Interviewer: The target is a bacterial holo-[acyl-carrier-protein] synthase: MIKGTGVDIIEISRIEKSLTNEKFVERIFTKKEQEYCNSRKQMAVSSYAARFAAKEAVVKALGTGISGGGLWTDIEILPDDDGAPHVKLYGYFAYIATKRKIYNIFISLSHCKEYAVAQAILEG

The starting nanobody is: EVQLVESGGGLVQAGGSLRLFCAASGFTVSDYDMSWLRQAPGKRREWVALITTEGILFYADSVKDRFTISRDNAKNTVSLQMNSLKPEDTAIYFCARVELDEDDLFEPPKVYWGQGTQVTVSS

How does it sit?

Designer: Every structure and binding effect here is a model's presumably reasonable guess, not a measurement. Numbering runs sequentially along each chain, not by an antibody scheme. The binder's D33, L50, T52, F58, V98 and L100 gather around Y95 on a target helix. CDR3 also reaches target K99 and R100, while framework W47 lies against the target's G69 loop.

Interviewer: Would the L105D mutant be preferred over the starting design?

Designer: Yes, it is predicted to bind better and becomes the current lead. This CDR3 leucine rests against target K3 and R100. Aspartate leaves K3 but adds a backbone hydrogen bond with R100, and its charge plausibly suits that basic patch. Elsewhere, binder Y59 gains a backbone hydrogen bond with target G91, while binder E54 loses its salt bridge to target K99.

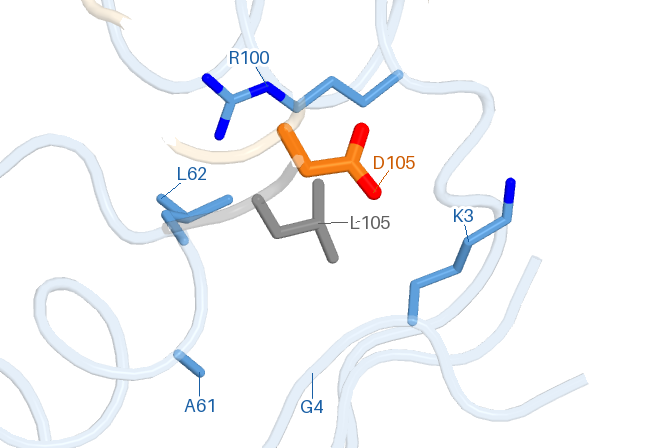
L105D, with the old side chain gray, the new one orange, and target residues including K3 and R100 blue. Here and below, any dashes link polar atoms that lie close in one sampled model; the text counts only contacts that most of the models share.

Interviewer: D105Y would impair recognition of the target. True?

Designer: True, predicted recognition suffers, so aspartate stays. Tyrosine keeps the contacts with target R100 and hydrogen-bonds to K3, but the binder's hydrogen bonds to target G68 and G91 disappear. Those losses, or the missing charge, may outweigh the gains.

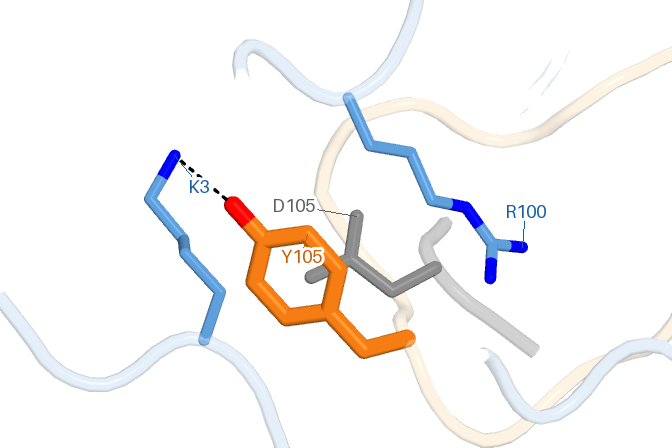
D105Y beside target K3 and R100.

Interviewer: Does F58A make the association less stable?

Designer: Yes, far less stable in the model, with no reliable pose. In CDR2, F58 covers target G91, A94, Y95 and T98. Alanine is probably too small to span that surface.

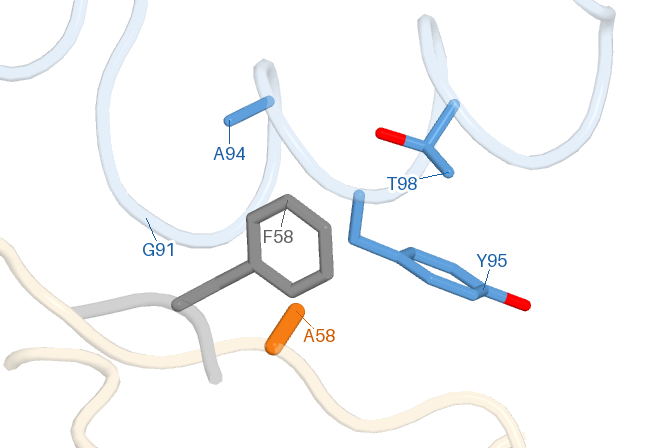
F58A with target G91, A94, Y95 and T98.

Interviewer: In which direction does V98W push binding?

Designer: Sharply downward, by prediction. This CDR3 valine touches target Y95, and the mutant cannot be placed with confidence. Tryptophan may overcrowd a space suited to a compact side chain.

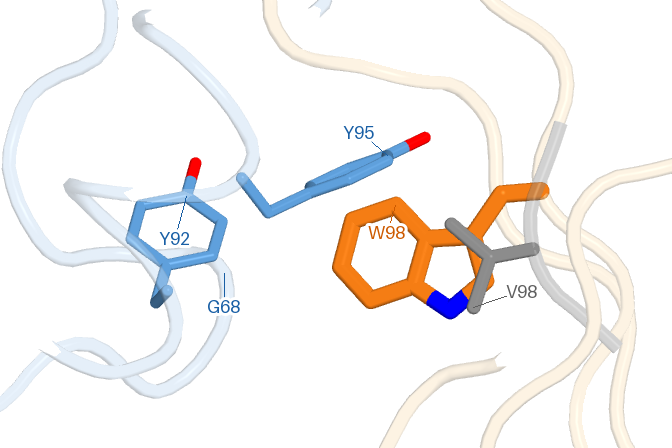
V98W near target G68, Y92 and Y95.

Interviewer: True or false: L100Q strengthens binding.

Designer: False; computed binding gets much weaker. In the current lead, this CDR3 leucine lies against target I96 and K99. Glutamine leaves the pose uncertain, perhaps because its polar amide suits that hydrocarbon surface poorly.

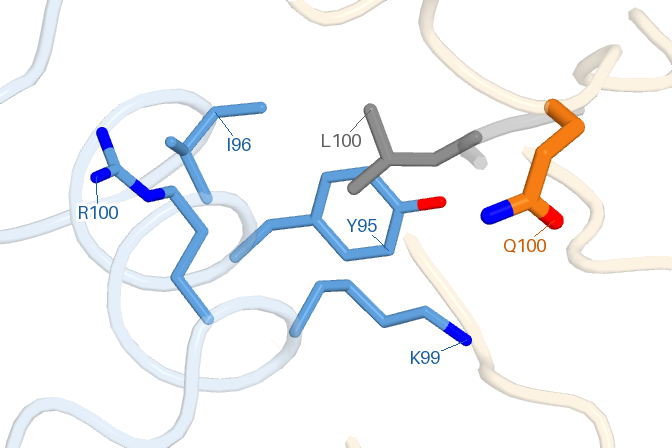
L100Q with target Y95, I96, K99 and R100.

Interviewer: Say whether F58D raises binding.

Designer: It doesn't; predicted binding falls steeply, and no convincing pose emerges. Aspartate replaces the ring against the target helix with a short, charged group. Since alanine fares badly too, losing the broad nonpolar contact is the likely shared cause.

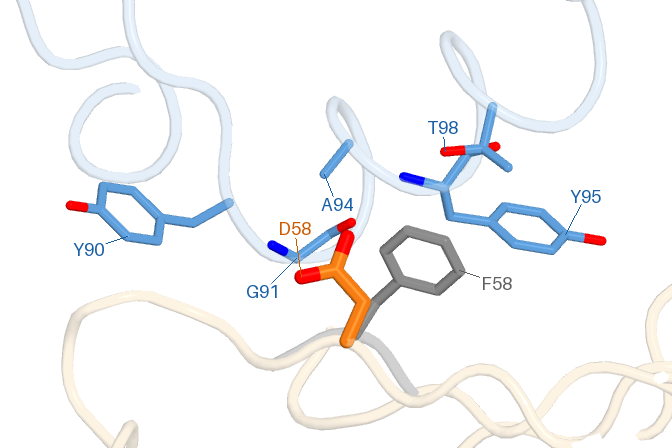
F58D laid onto the earlier design's pose, near target G91, A94, Y95 and T98.

Interviewer: Would L100M be preferred over the current lead?

Designer: Yes, it is expected to bind better, and the mutation is carried forward. Methionine keeps leucine's contacts with target I96 and K99 and also reaches Y95. Flexible like glutamine but nonpolar, it may fit the helix more closely.

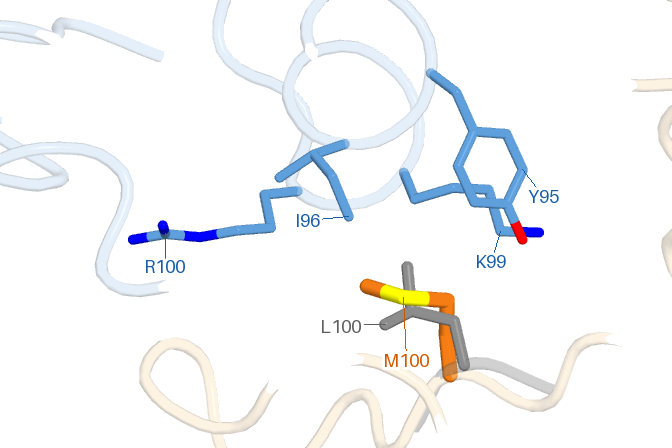
L100M with target Y95, I96, K99 and R100.

Interviewer: L50R would impair recognition. True?

Designer: True, and severely, the model says. This CDR2 leucine sits against target Y95, whereas arginine yields no trustworthy pose. Burying a long, charged side chain there is probably costly.

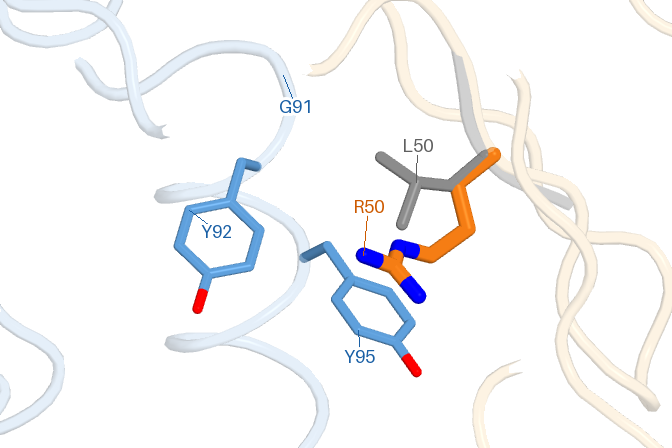
L50R laid onto the earlier design's pose, near target G91, Y92 and Y95.

Interviewer: Does Y59L make the association less stable?

Designer: No, the modelled association becomes more stable, and this mutant is now the current lead. Both residues make the same backbone-to-backbone hydrogen bond from CDR2 to target G91, so the contacts don't explain the gain.

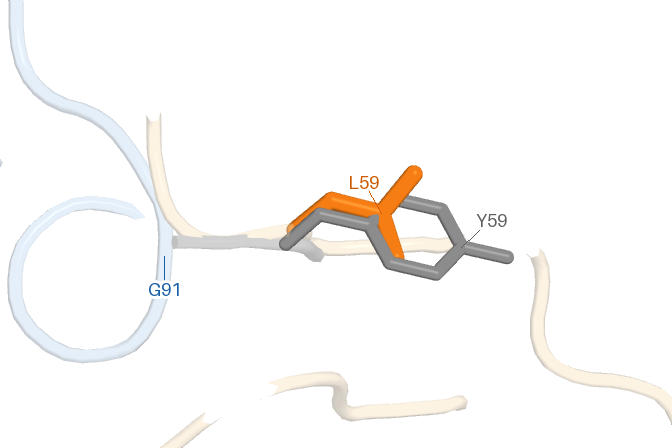
Y59L beside target G91.

Interviewer: Which way does D33V push binding?

Designer: Far downward in the prediction, leaving no dependable pose. In CDR1, D33 touches and hydrogen-bonds to target Y95 and forms a salt bridge with K99. Valine can make neither polar interaction, which probably explains the drop.

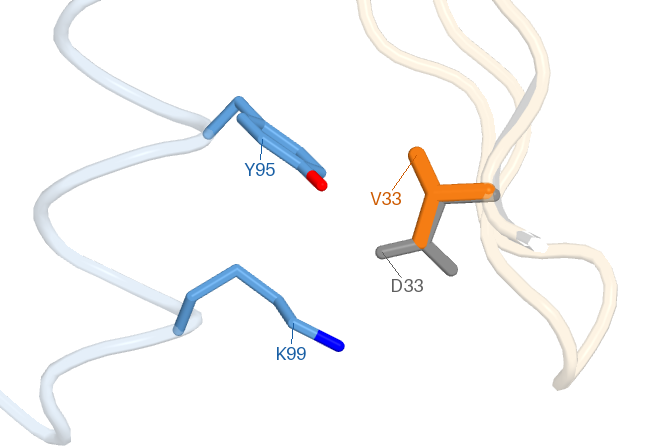
D33V laid onto the earlier design's pose, near target Y95 and K99.

Interviewer: True or false: F106L strengthens binding.

Designer: False; predicted binding is essentially unchanged, so phenylalanine stays. Its ring in CDR3 meets target L62 and G63, while leucine only grazes G63. That packing seems to contribute little.

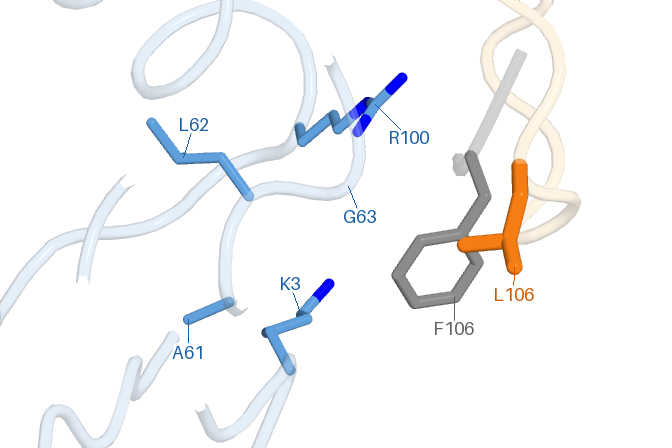
F106L near target L62 and G63.

Interviewer: Say whether F106Y raises binding.

Designer: It doesn't; computed binding is flat, and the mutation isn't kept. Tyrosine preserves the contacts with target L62 and G63, with no apparent benefit from its hydroxyl.

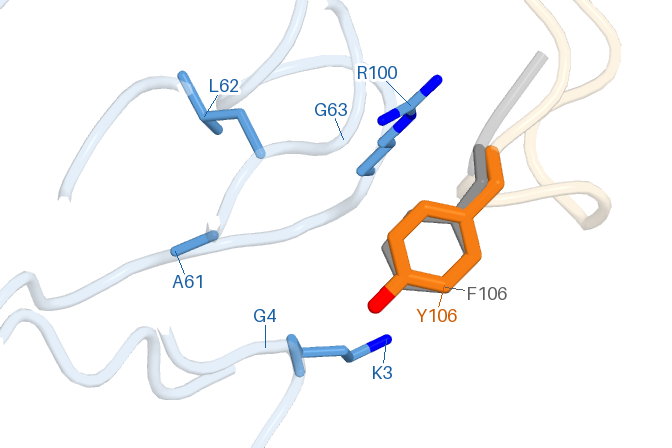
F106Y near target L62 and G63.

Interviewer: Would E102D be preferred over the current lead?

Designer: No; neither is predicted to bind better, so glutamate remains. The shorter acid loses this CDR3 salt bridge to target K99, and binder D105 stops packing against target R100. Both contacts appear dispensable here.

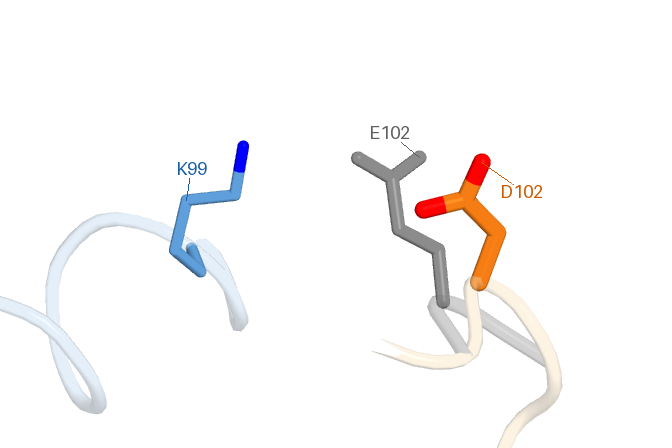
E102D beside target K99.

Interviewer: P109M would impair recognition. True?

Designer: True, modelled recognition is poorer. This CDR3 proline nestles against target Y92 and I96, while methionine finds no lasting contact. Binder M100 also loses target K99, and binder E107 loses its backbone hydrogen bond with target R100. Proline's rigidity may hold the loop in shape.

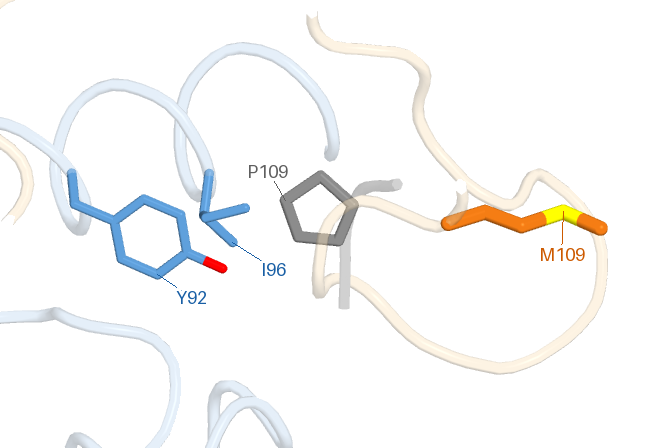
P109M near target Y92 and I96.

Interviewer: Does E107Y make the association less stable?

Designer: No, predicted stability is about the same, and the current lead stands. This CDR3 glutamate has a backbone hydrogen bond with target R100, which tyrosine merely brushes. Binder D105 also loses its packing there, apparently at little cost.

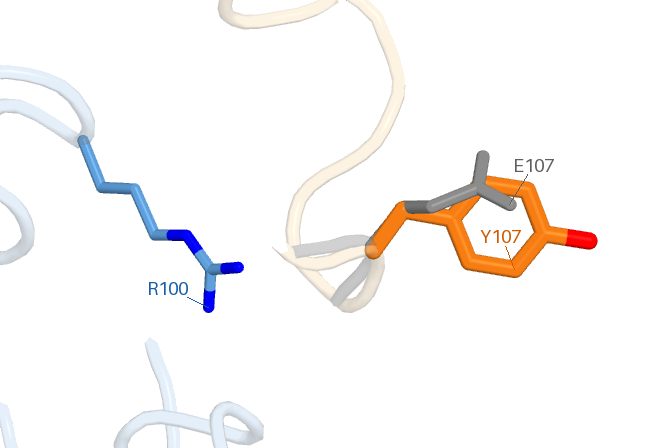
E107Y beside target R100.

Interviewer: In which direction does L50F push binding?

Designer: Nowhere much; expected binding stays put, and leucine is retained. Phenylalanine keeps the contact with target Y95 and adds G91 and Y92. A larger nonpolar group seems to fit without helping.

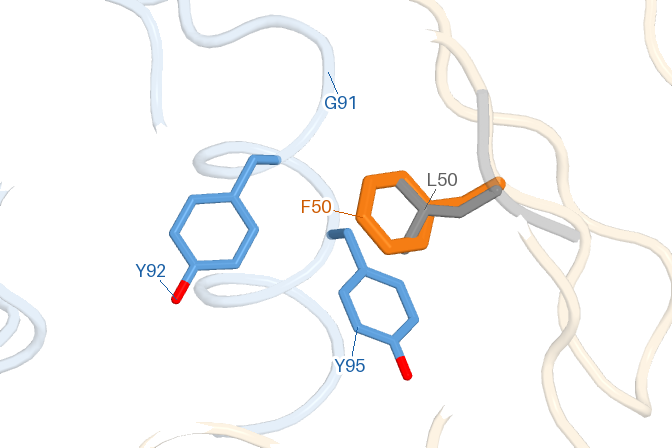
L50F with target G91, Y92 and Y95.

Interviewer: Which design comes out best overall?

Designer: The one carrying L105D, L100M and Y59L. It is predicted to bind far better than the start, with a confidently modelled interface. Its sequence is: EVQLVESGGGLVQAGGSLRLFCAASGFTVSDYDMSWLRQAPGKRREWVALITTEGILFLADSVKDRFTISRDNAKNTVSLQMNSLKPEDTAIYFCARVEMDEDDDFEPPKVYWGQGTQVTVSS

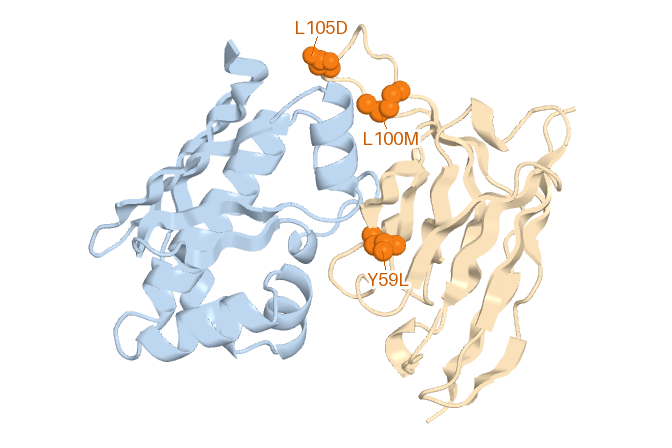
The final complex, with the target pale blue, the binder pale orange, and the side chains changed by Y59L, L100M and L105D as orange spheres.

Interviewer: What does this target want from a binder?

Designer: The predictions favor a mostly nonpolar cradle around the target's Y95 helix. On the binder, that means a broad ring at 58, compact valine at 98, leucine or phenylalanine at 50, and methionine at 100, with D33 supplying polar contacts to target Y95 and K99. They also favor binder proline at 109, aspartate at 105 beside target R100, and leucine at 59, though that last preference is unexplained.

They disfavor removing the binder's ring at 58 or acid at 33, and introducing tryptophan at 98, arginine at 50, glutamine at 100, tyrosine at 105 or methionine at 109. Binder positions 102, 106 and 107 tolerate the mutations tried, so a visible contact need not be one that carries predicted binding.